Q: The target is a CBS domain-containing protein from unclassified Acidobacteriota.

Target sequence: MLATGKAQMTVEEALRDERLASLPLSAPVWVPRGTSLRETLRLMREQGVGCVLVCEDDRPVGIFTERDVLNKLIGSGVSESEAVDRFMTADPACLTPRHTLGDAVRMMTGHGYRHIPLLDERGRRSGLVAARDIVNYIAEHFPAEVVNLPPRLHQMFNTPEGG

Starting minibinder: MSEFKEITEEMVEKVIKVLRKSKRYTPEKEKLLQAAKKDPELRKENDDAWVSFMVEIIVDRILEEKA

A model of the two together, with the target as the first chain:
Amino acid sequence: MLATGKAQMTVEEALRDERLASLPLSAPVWVPRGTSLRETLRLMREQGVGCVLVCEDDRPVGIFTERDVLNKLIGSGVSESEAVDRFMTADPACLTPRHTLGDAVRMMTGHGYRHIPLLDERGRRSGLVAARDIVNYIAEHFPAEVVNLPPRLHQMFNTPEGG
Amino acid sequence: MSEFKEITEEMVEKVIKVLRKSKRYTPEKEKLLQAAKKDPELRKENDDAWVSFMVEIIVDRILEEKA
């Protein structure tokens, strides 16, 4: 915890140089292929998460998010017994633990992603980086810079629960 | 493209209809959604918080049907 020897590091240098592997990321919440929508939604609510990875063994094959609920489930007449697979984003955009903090920020702000799966060298789930993780990092290491975060990321920091 | 870029008035209206059928309806929740429906800048600047709020309403309704 006291390993920072980088006196005077700027937030710009951290974005360029910090690897996702170095962040204290939460383990991803996940379900196997074929898991029902109802069970997936119950798990999201129970765990307080905005997304769930859908996996075949250790391999993420999809991601299902709060935005999928809005886009695909409201008013649709969909049976909640249907598999989440039918509504997930297959083959989601992913990063690796060797990618930088800046890579994640660019993907989140540029494409509207709030959660990015991390894969190891063999394509197995390795983690998940959320906008909240980035906001927490900035708040801990650069507290004066928190007010300079993009509004979307800043709002995640101020929200008591994910999303 | 799996993610949408902005919350639309149509999305908010659909969530209001779901809320009105929910056992967890409150007039305060509807007032918040009506404000978001009328004000695109409000939805845009705080969209992650609005998404989470709306999703909670939808999920609560779905889970109520089998509770």

A: All structures and binding effects discussed here are predicted by computer rather than measured in a laboratory.

Q: What do I58M and L63G, in the binder's fourth helix, do?

A: They are predicted to be strongly deleterious. Binder Ile58 rests against target Val69 and Ile74, and binder Leu63 against target Arg38 and Arg42. The mutant has no reliable placement, so its contacts are unknown. Glycine removes a side chain and favors helix fraying, which may contribute.

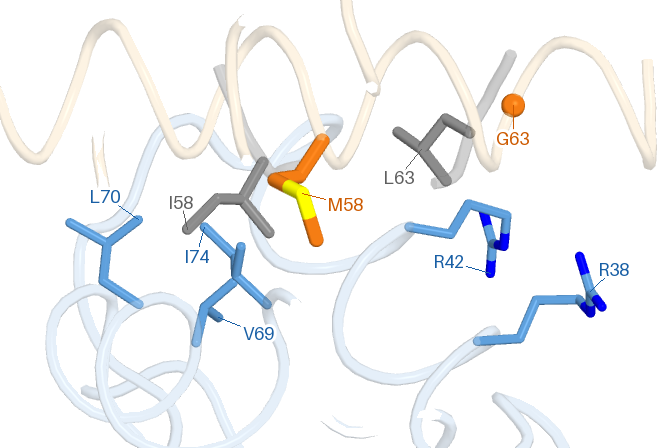
I58M and L63G near target Arg38, Arg42, Val69 and Ile74, with old side chains gray, new ones orange and target residues blue. Each close-up shows one of several predicted models, with close polar atoms joined by dashes; a bond that most other predictions lack is treated as absent in the text.

Q: And V59M with L63Q?

A: Predicted binding is greatly reduced, again without a trustworthy pose. Binder Val59 originally meets target Leu41. Both designs so far give up Leu63, hinting that its hydrophobic bulk matters, but neither isolates it.

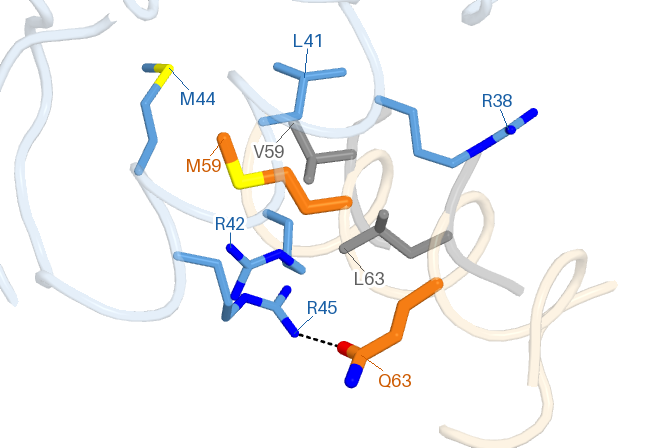
V59M and L63Q with target Arg38, Leu41, Arg42 and Arg45.

Q: How about F4I, in the N-terminal loop, with D60E in the fourth helix?

A: The pair is predicted to diminish binding. Binder Phe4 covers target Arg67, Leu70 and Asn71, which the smaller isoleucine only grazes. Glu60 keeps the salt bridge to target Arg45, so the lost aromatic surface is a plausible cause.

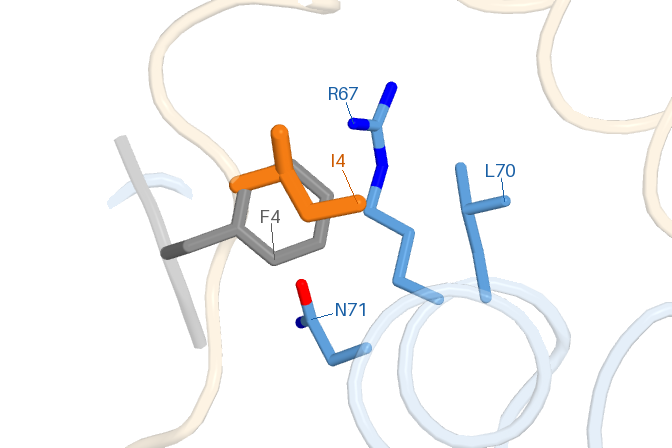
F4I beside target Arg67, Leu70 and Asn71.

Q: What about V59I with K66G, in the C-terminal loop?

A: Predicted binding is improved, and this becomes the working design. Ile59 keeps valine's contact with target Leu41 and also reaches Arg45, while binder Ile62 gains target Leu73. Gly66 mostly gives up lysine's contact with target Glu80. Fuller hydrophobic packing may explain the gain.

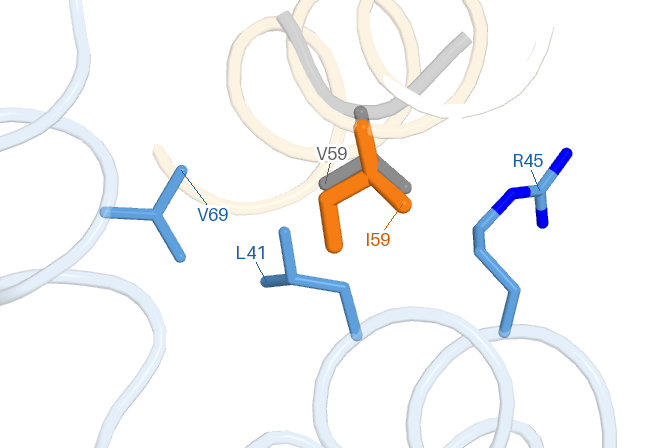
V59I among target Leu41, Arg45 and Val69.

Q: What follows from adding N46S, just before the fourth helix, E56D within it, and G66W?

A: Together they are predicted to be deleterious. Trp66 spreads over target Leu37, Arg38, Leu41 and Glu80, but the binder shifts and its Leu63 loses target Arg38 and Arg42. Asp56 keeps the salt bridge to target Arg45 while nearing the like-charged target Glu66. Ser46 loses an already faint contact.

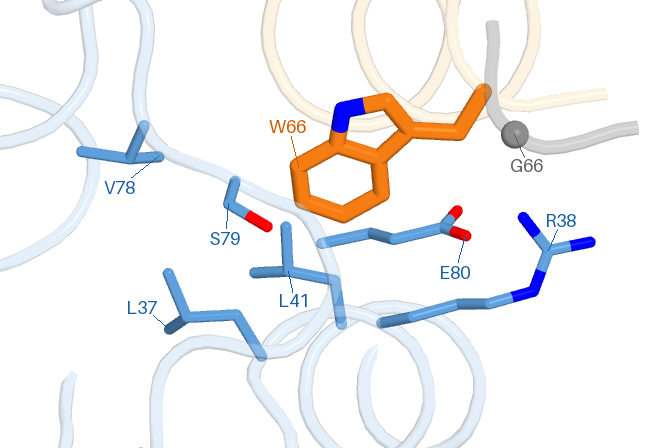
G66W with target Leu37, Arg38, Leu41 and Glu80.

Q: And I59L with I62Y, a helical turn apart?

A: Predicted binding is sharply reduced. Leu59 still meets target Leu41 and Arg45. Tyr62 keeps target Leu41 but trades Leu73 for Glu80, and binder Leu63 loses a backbone hydrogen bond with target Arg38. A large, polar-tipped ring may fit this hydrophobic patch poorly, though leucine could also be responsible.

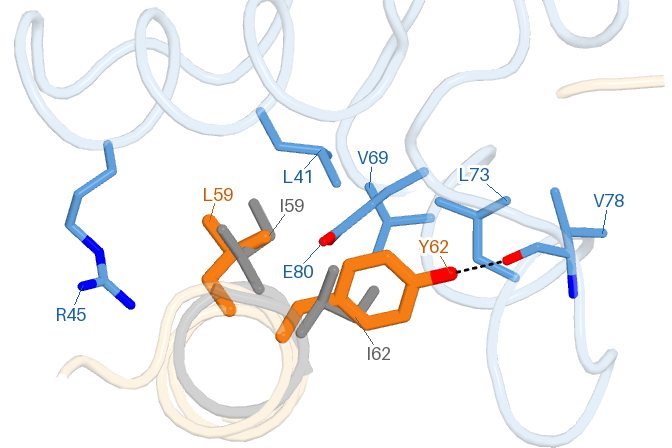
I62Y and I59L near target Leu41, Arg45, Leu73 and Glu80.

Q: What happens with V55A and L63F?

A: They are predicted to be neutral, so the working design stands. Ala55 retains valine's contacts with target Glu66, Val69 and Leu70. Phe63 loses the backbone hydrogen bond with target Arg38 but lies against Arg38, Leu41, Arg42 and Arg45. A gain at one position could be masking a loss at the other.

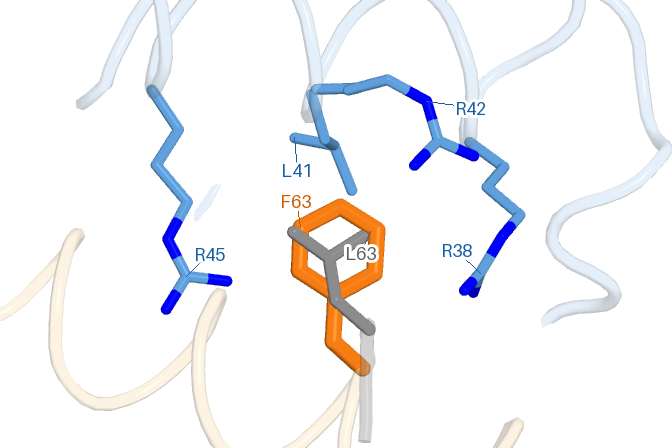
L63F against target Arg38, Leu41, Arg42 and Arg45.

Q: How about L32M, in the second helix, with N46D?

A: Predicted binding is essentially unchanged, although the pose moves. Binder position 32 makes no lasting target contact either way. Position 46 merely swaps glancing contacts with target Gln155 and Met156 for one with Arg152. Neither mutation is kept.

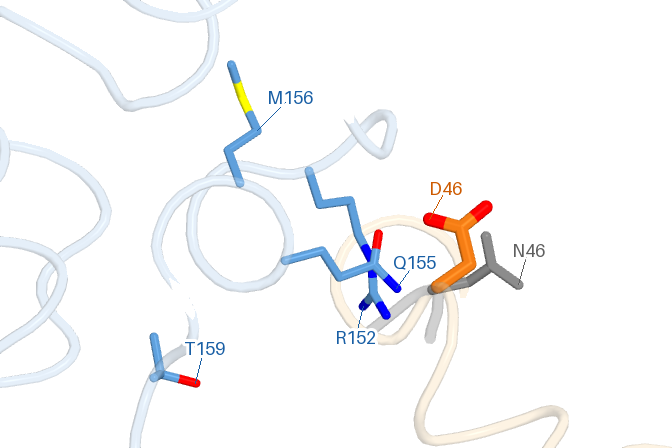
N46D near target Arg152, Gln155 and Met156.

Q: What do D60Q and G66D do?

A: They are predicted to diminish binding. Uncharged Gln60 loses the salt bridge to target Arg45. Unlike glycine, Asp66 forms one with target Arg38, but it and binder Glu65 sit near target Glu80. The lost bridge and added repulsion may outweigh the new pairing.

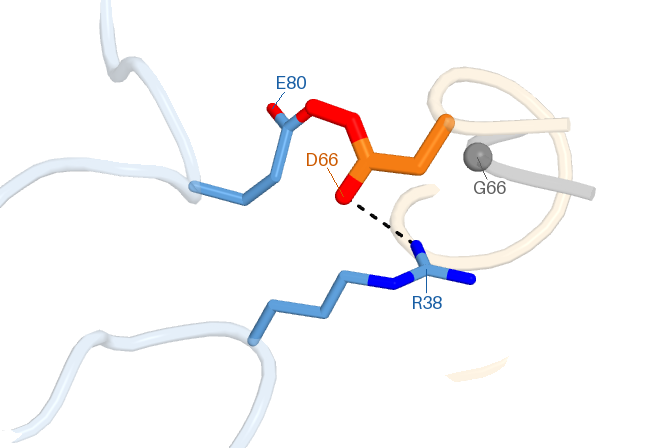
G66D with target Arg38 and Glu80.

Q: And E45R, in the third helix, with I59L?

A: This combination is predicted to be highly deleterious. Binder Glu45 only brushes target Arg152 and Gln155, and arginine makes no stable contact. Leu59 keeps isoleucine's partners, but the pose shifts and binder Ile62 loses target Leu73. Both I59L designs lose that contact, suggesting that branching at 59 matters, though neither isolates it.

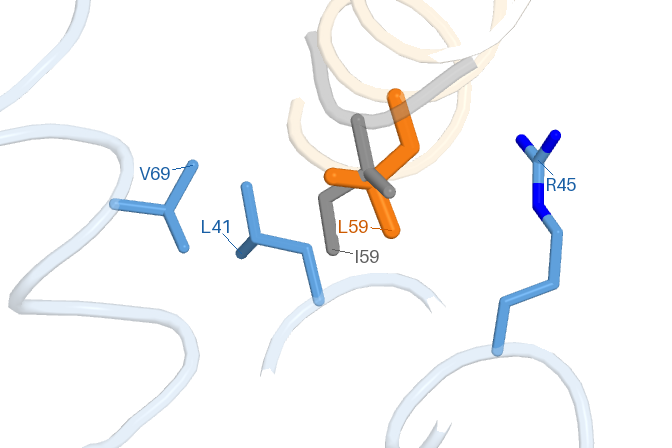
I59L among target Leu41, Arg45 and Val69.

Q: What about M1N and S2N at the N-terminus, with V55T?

A: They are predicted to boost binding, and all three enter the working design. Where methionine leaned on target Thr89 and Tyr113, Asn1 keeps Tyr113 and hydrogen-bonds to the backbone of target Ala93 and His115. Asn2 brushes the target, where serine had no steady contact. Thr55, shaped like valine, loses target Leu70 but adds a hydrogen bond to the backbone of target Glu66. The new bonds may share the credit.

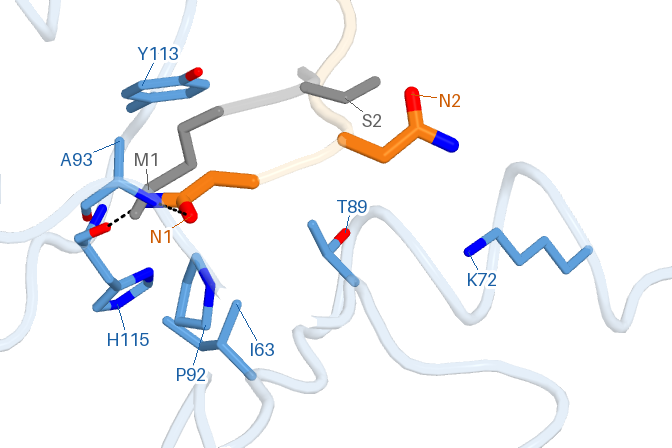
M1N and S2N near target Thr89, Ala93, Tyr113 and His115, with the old binder laid onto the new pose.

Q: How do N2E, D48Q and V51S fare?

A: Predicted binding is reduced. At the start of the fourth helix, Gln48 replaces salt bridges to target Arg67 and Arg114 with a hydrogen bond to Arg114. Small, polar Ser51 largely loses valine's packing against target Glu66, Arg67 and Leu70. Glu2 reaches target Ile63 and Tyr113, but the binder shifts and its Asn1 loses target Ala93 and Tyr113. Any of these losses could matter.

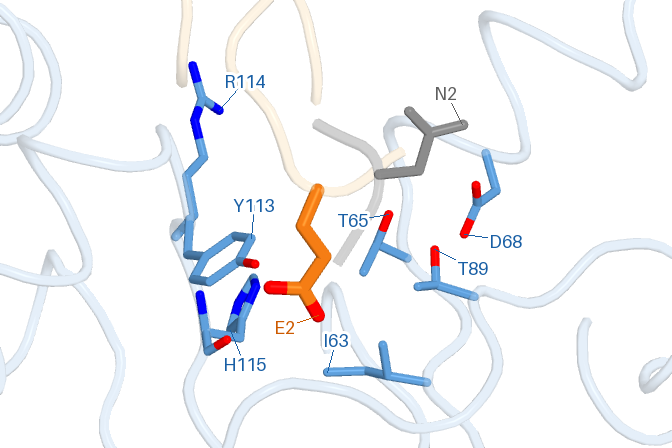
N2E near target Ile63, Asp68, Thr89 and Tyr113.

Q: And D48N with V51I?

A: The pair is predicted to be neutral and is not kept. Asn48 gives up both salt bridges but hydrogen-bonds to target Arg114 and the backbone of Met156. Ile51 keeps valine's partners. The charge at 48 thus appears replaceable, at least alongside isoleucine.

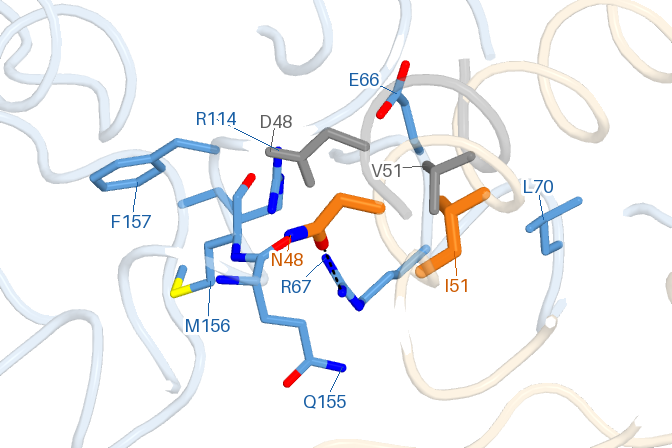
D48N and V51I with target Glu66, Arg67, Leu70, Arg114 and Met156.

Q: What about E3K, in the N-terminal loop, with E56D?

A: Predicted binding is greatly reduced. Binder Glu3 skims target His111, Gly112 and Tyr113, while lysine settles against His111. Asp56 keeps glutamate's salt bridge to target Arg45. The contacts don't explain the drop, although a positive charge near this arginine-rich surface, or aspartate's poor helix propensity, might contribute.

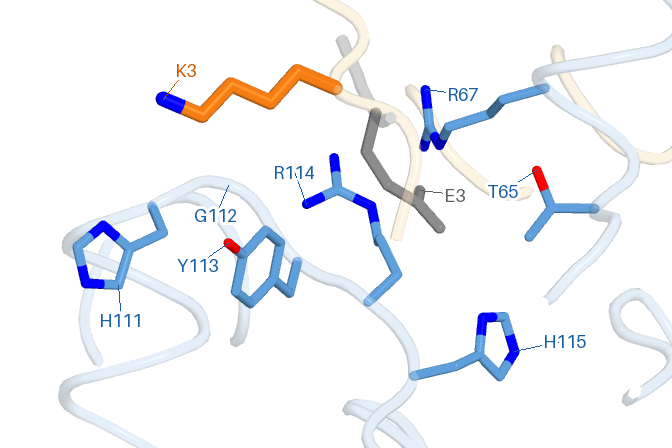
E3K near target Arg67, His111, Gly112 and Tyr113.

Q: What do D48P and L63F do together?

A: They are predicted to diminish binding severely. Pro48 touches target Met156 but cannot form aspartate's salt bridges, and binder Asp47 and Val51 also lose target Arg67. Phe63 makes the same contacts as in the earlier neutral design, so proline is the likelier cause.

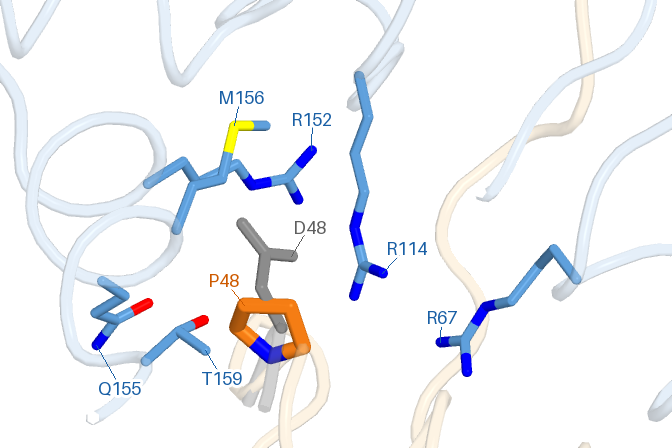
D48P near target Arg67, Arg114 and Met156.

Q: How about E45K with E56L?

A: Predicted binding is about unchanged, and the working design stays. Binder Lys45 turns a faint contact with target Gln155 into a backbone hydrogen bond. Leu56 still lies against target Arg45 without a salt bridge, suggesting that this bridge is dispensable.

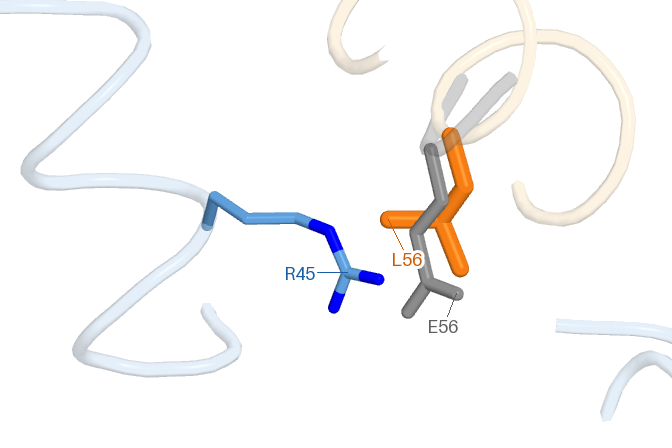
E56L beside target Arg45.

Q: And E56K with A67Q, at the C-terminus?

A: They are predicted to be beneficial and join the working design. Lys56 stays against target Arg45 but replaces a salt bridge with like charges. Binder Gln67, like alanine, only grazes target Arg38. Binder Asp48 regains packing with target Arg114, but the contacts offer no clear reason for the gain.

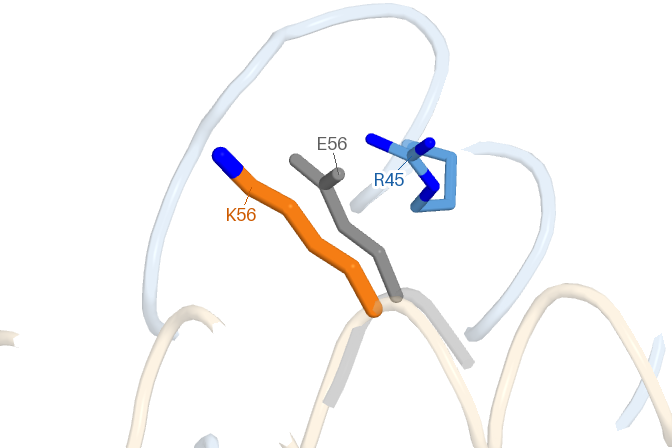
E56K beside target Arg45.

Q: What happens with D48E and S52D, a turn apart?

A: Predicted binding is sharply reduced. Glu48 preserves both salt bridges and adds contact with target Met156. Binder Ser52 hydrogen-bonds to target Glu66, whereas Asp52 presses a negative charge against it, which probably explains much of the loss. Binder Ile58 also loses target Leu73.

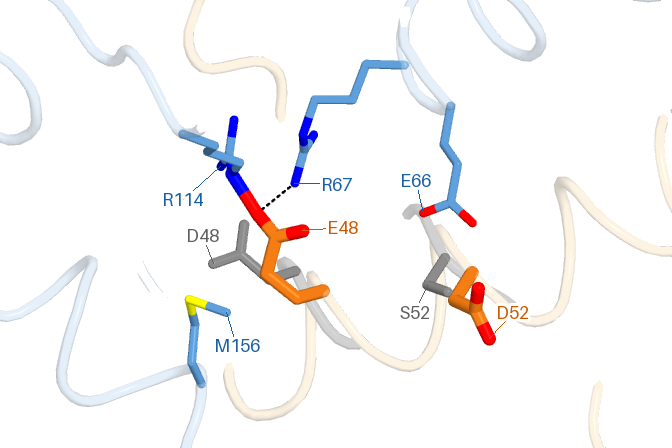
D48E and S52D with target Glu66, Arg67, Arg114 and Met156.

Q: What about M54F and I58V, in the fourth helix, with G66N?

A: They are predicted to be neutral and are not kept. Phe54 meets target Leu70 as methionine does. The shorter Val58 retains target Val69 and Ile74 but loses Leu73, while Asn66 adds a hydrogen bond to target Glu80. These effects may offset one another.

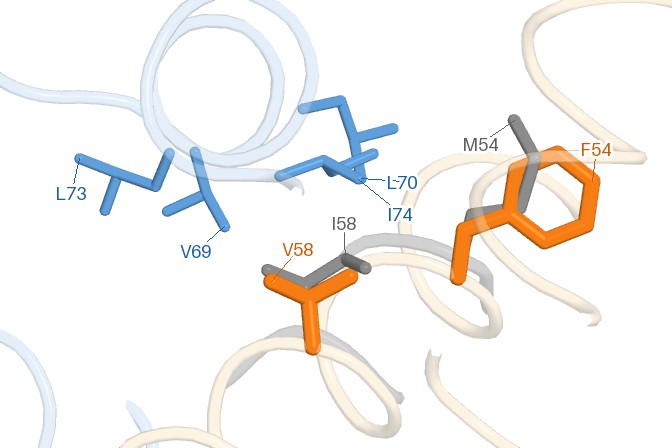
I58V and M54F with target Val69, Leu70, Leu73 and Ile74.

Q: Which design comes out best overall?

A: The one carrying M1N, S2N, V55T, E56K, V59I, K66G and A67Q. Its predicted binding is greatly improved over the start, and its interface is modelled with confidence.

Final sequence: NNEFKEITEEMVEKVIKVLRKSKRYTPEKEKLLQAAKKDPELRKENDDAWVSFMTKIIIDRILEEGQ

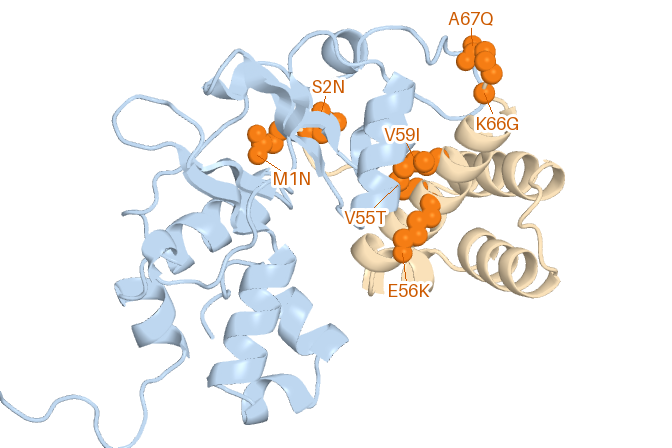
The final complex, with the target pale blue, the binder pale orange and side chains that differ from the start as orange spheres.

Q: What does this target want from a binder?

A: The predictions favor a helix with a hydrophobic face and well-matched polar edges, though mutations always come in groups, so individual preferences are inferred. Binder Val51, Met54, Ile58, Ile59 and Ile62 cover target Leu41, Val69, Leu70, Leu73 and Ile74. Isoleucine is favored at 59 and 62, and a large hydrophobic residue at 63, against target Arg38 and Arg42.

Acidic binder residues at 47 and 48 suit target Arg67 and Arg114, as Asp60 suits target Arg45; position 56 needs no acid. Binder Ser52 and Thr55 offer uncharged hydrogen-bond donors to target Glu66. At the binder's N-terminus, Asn1 bonds to the target's backbone and aromatic Phe4 covers target Arg67.

The predictions disfavor acids at binder 52 or 66, near target glutamates, along with proline at 48 and glycine or glutamine at 63. Designs with Lys3, Ser51, Asp56, Leu59, Tyr62 or Trp66 in the binder also fare worse, so an added contact is worth weighing against those it may displace.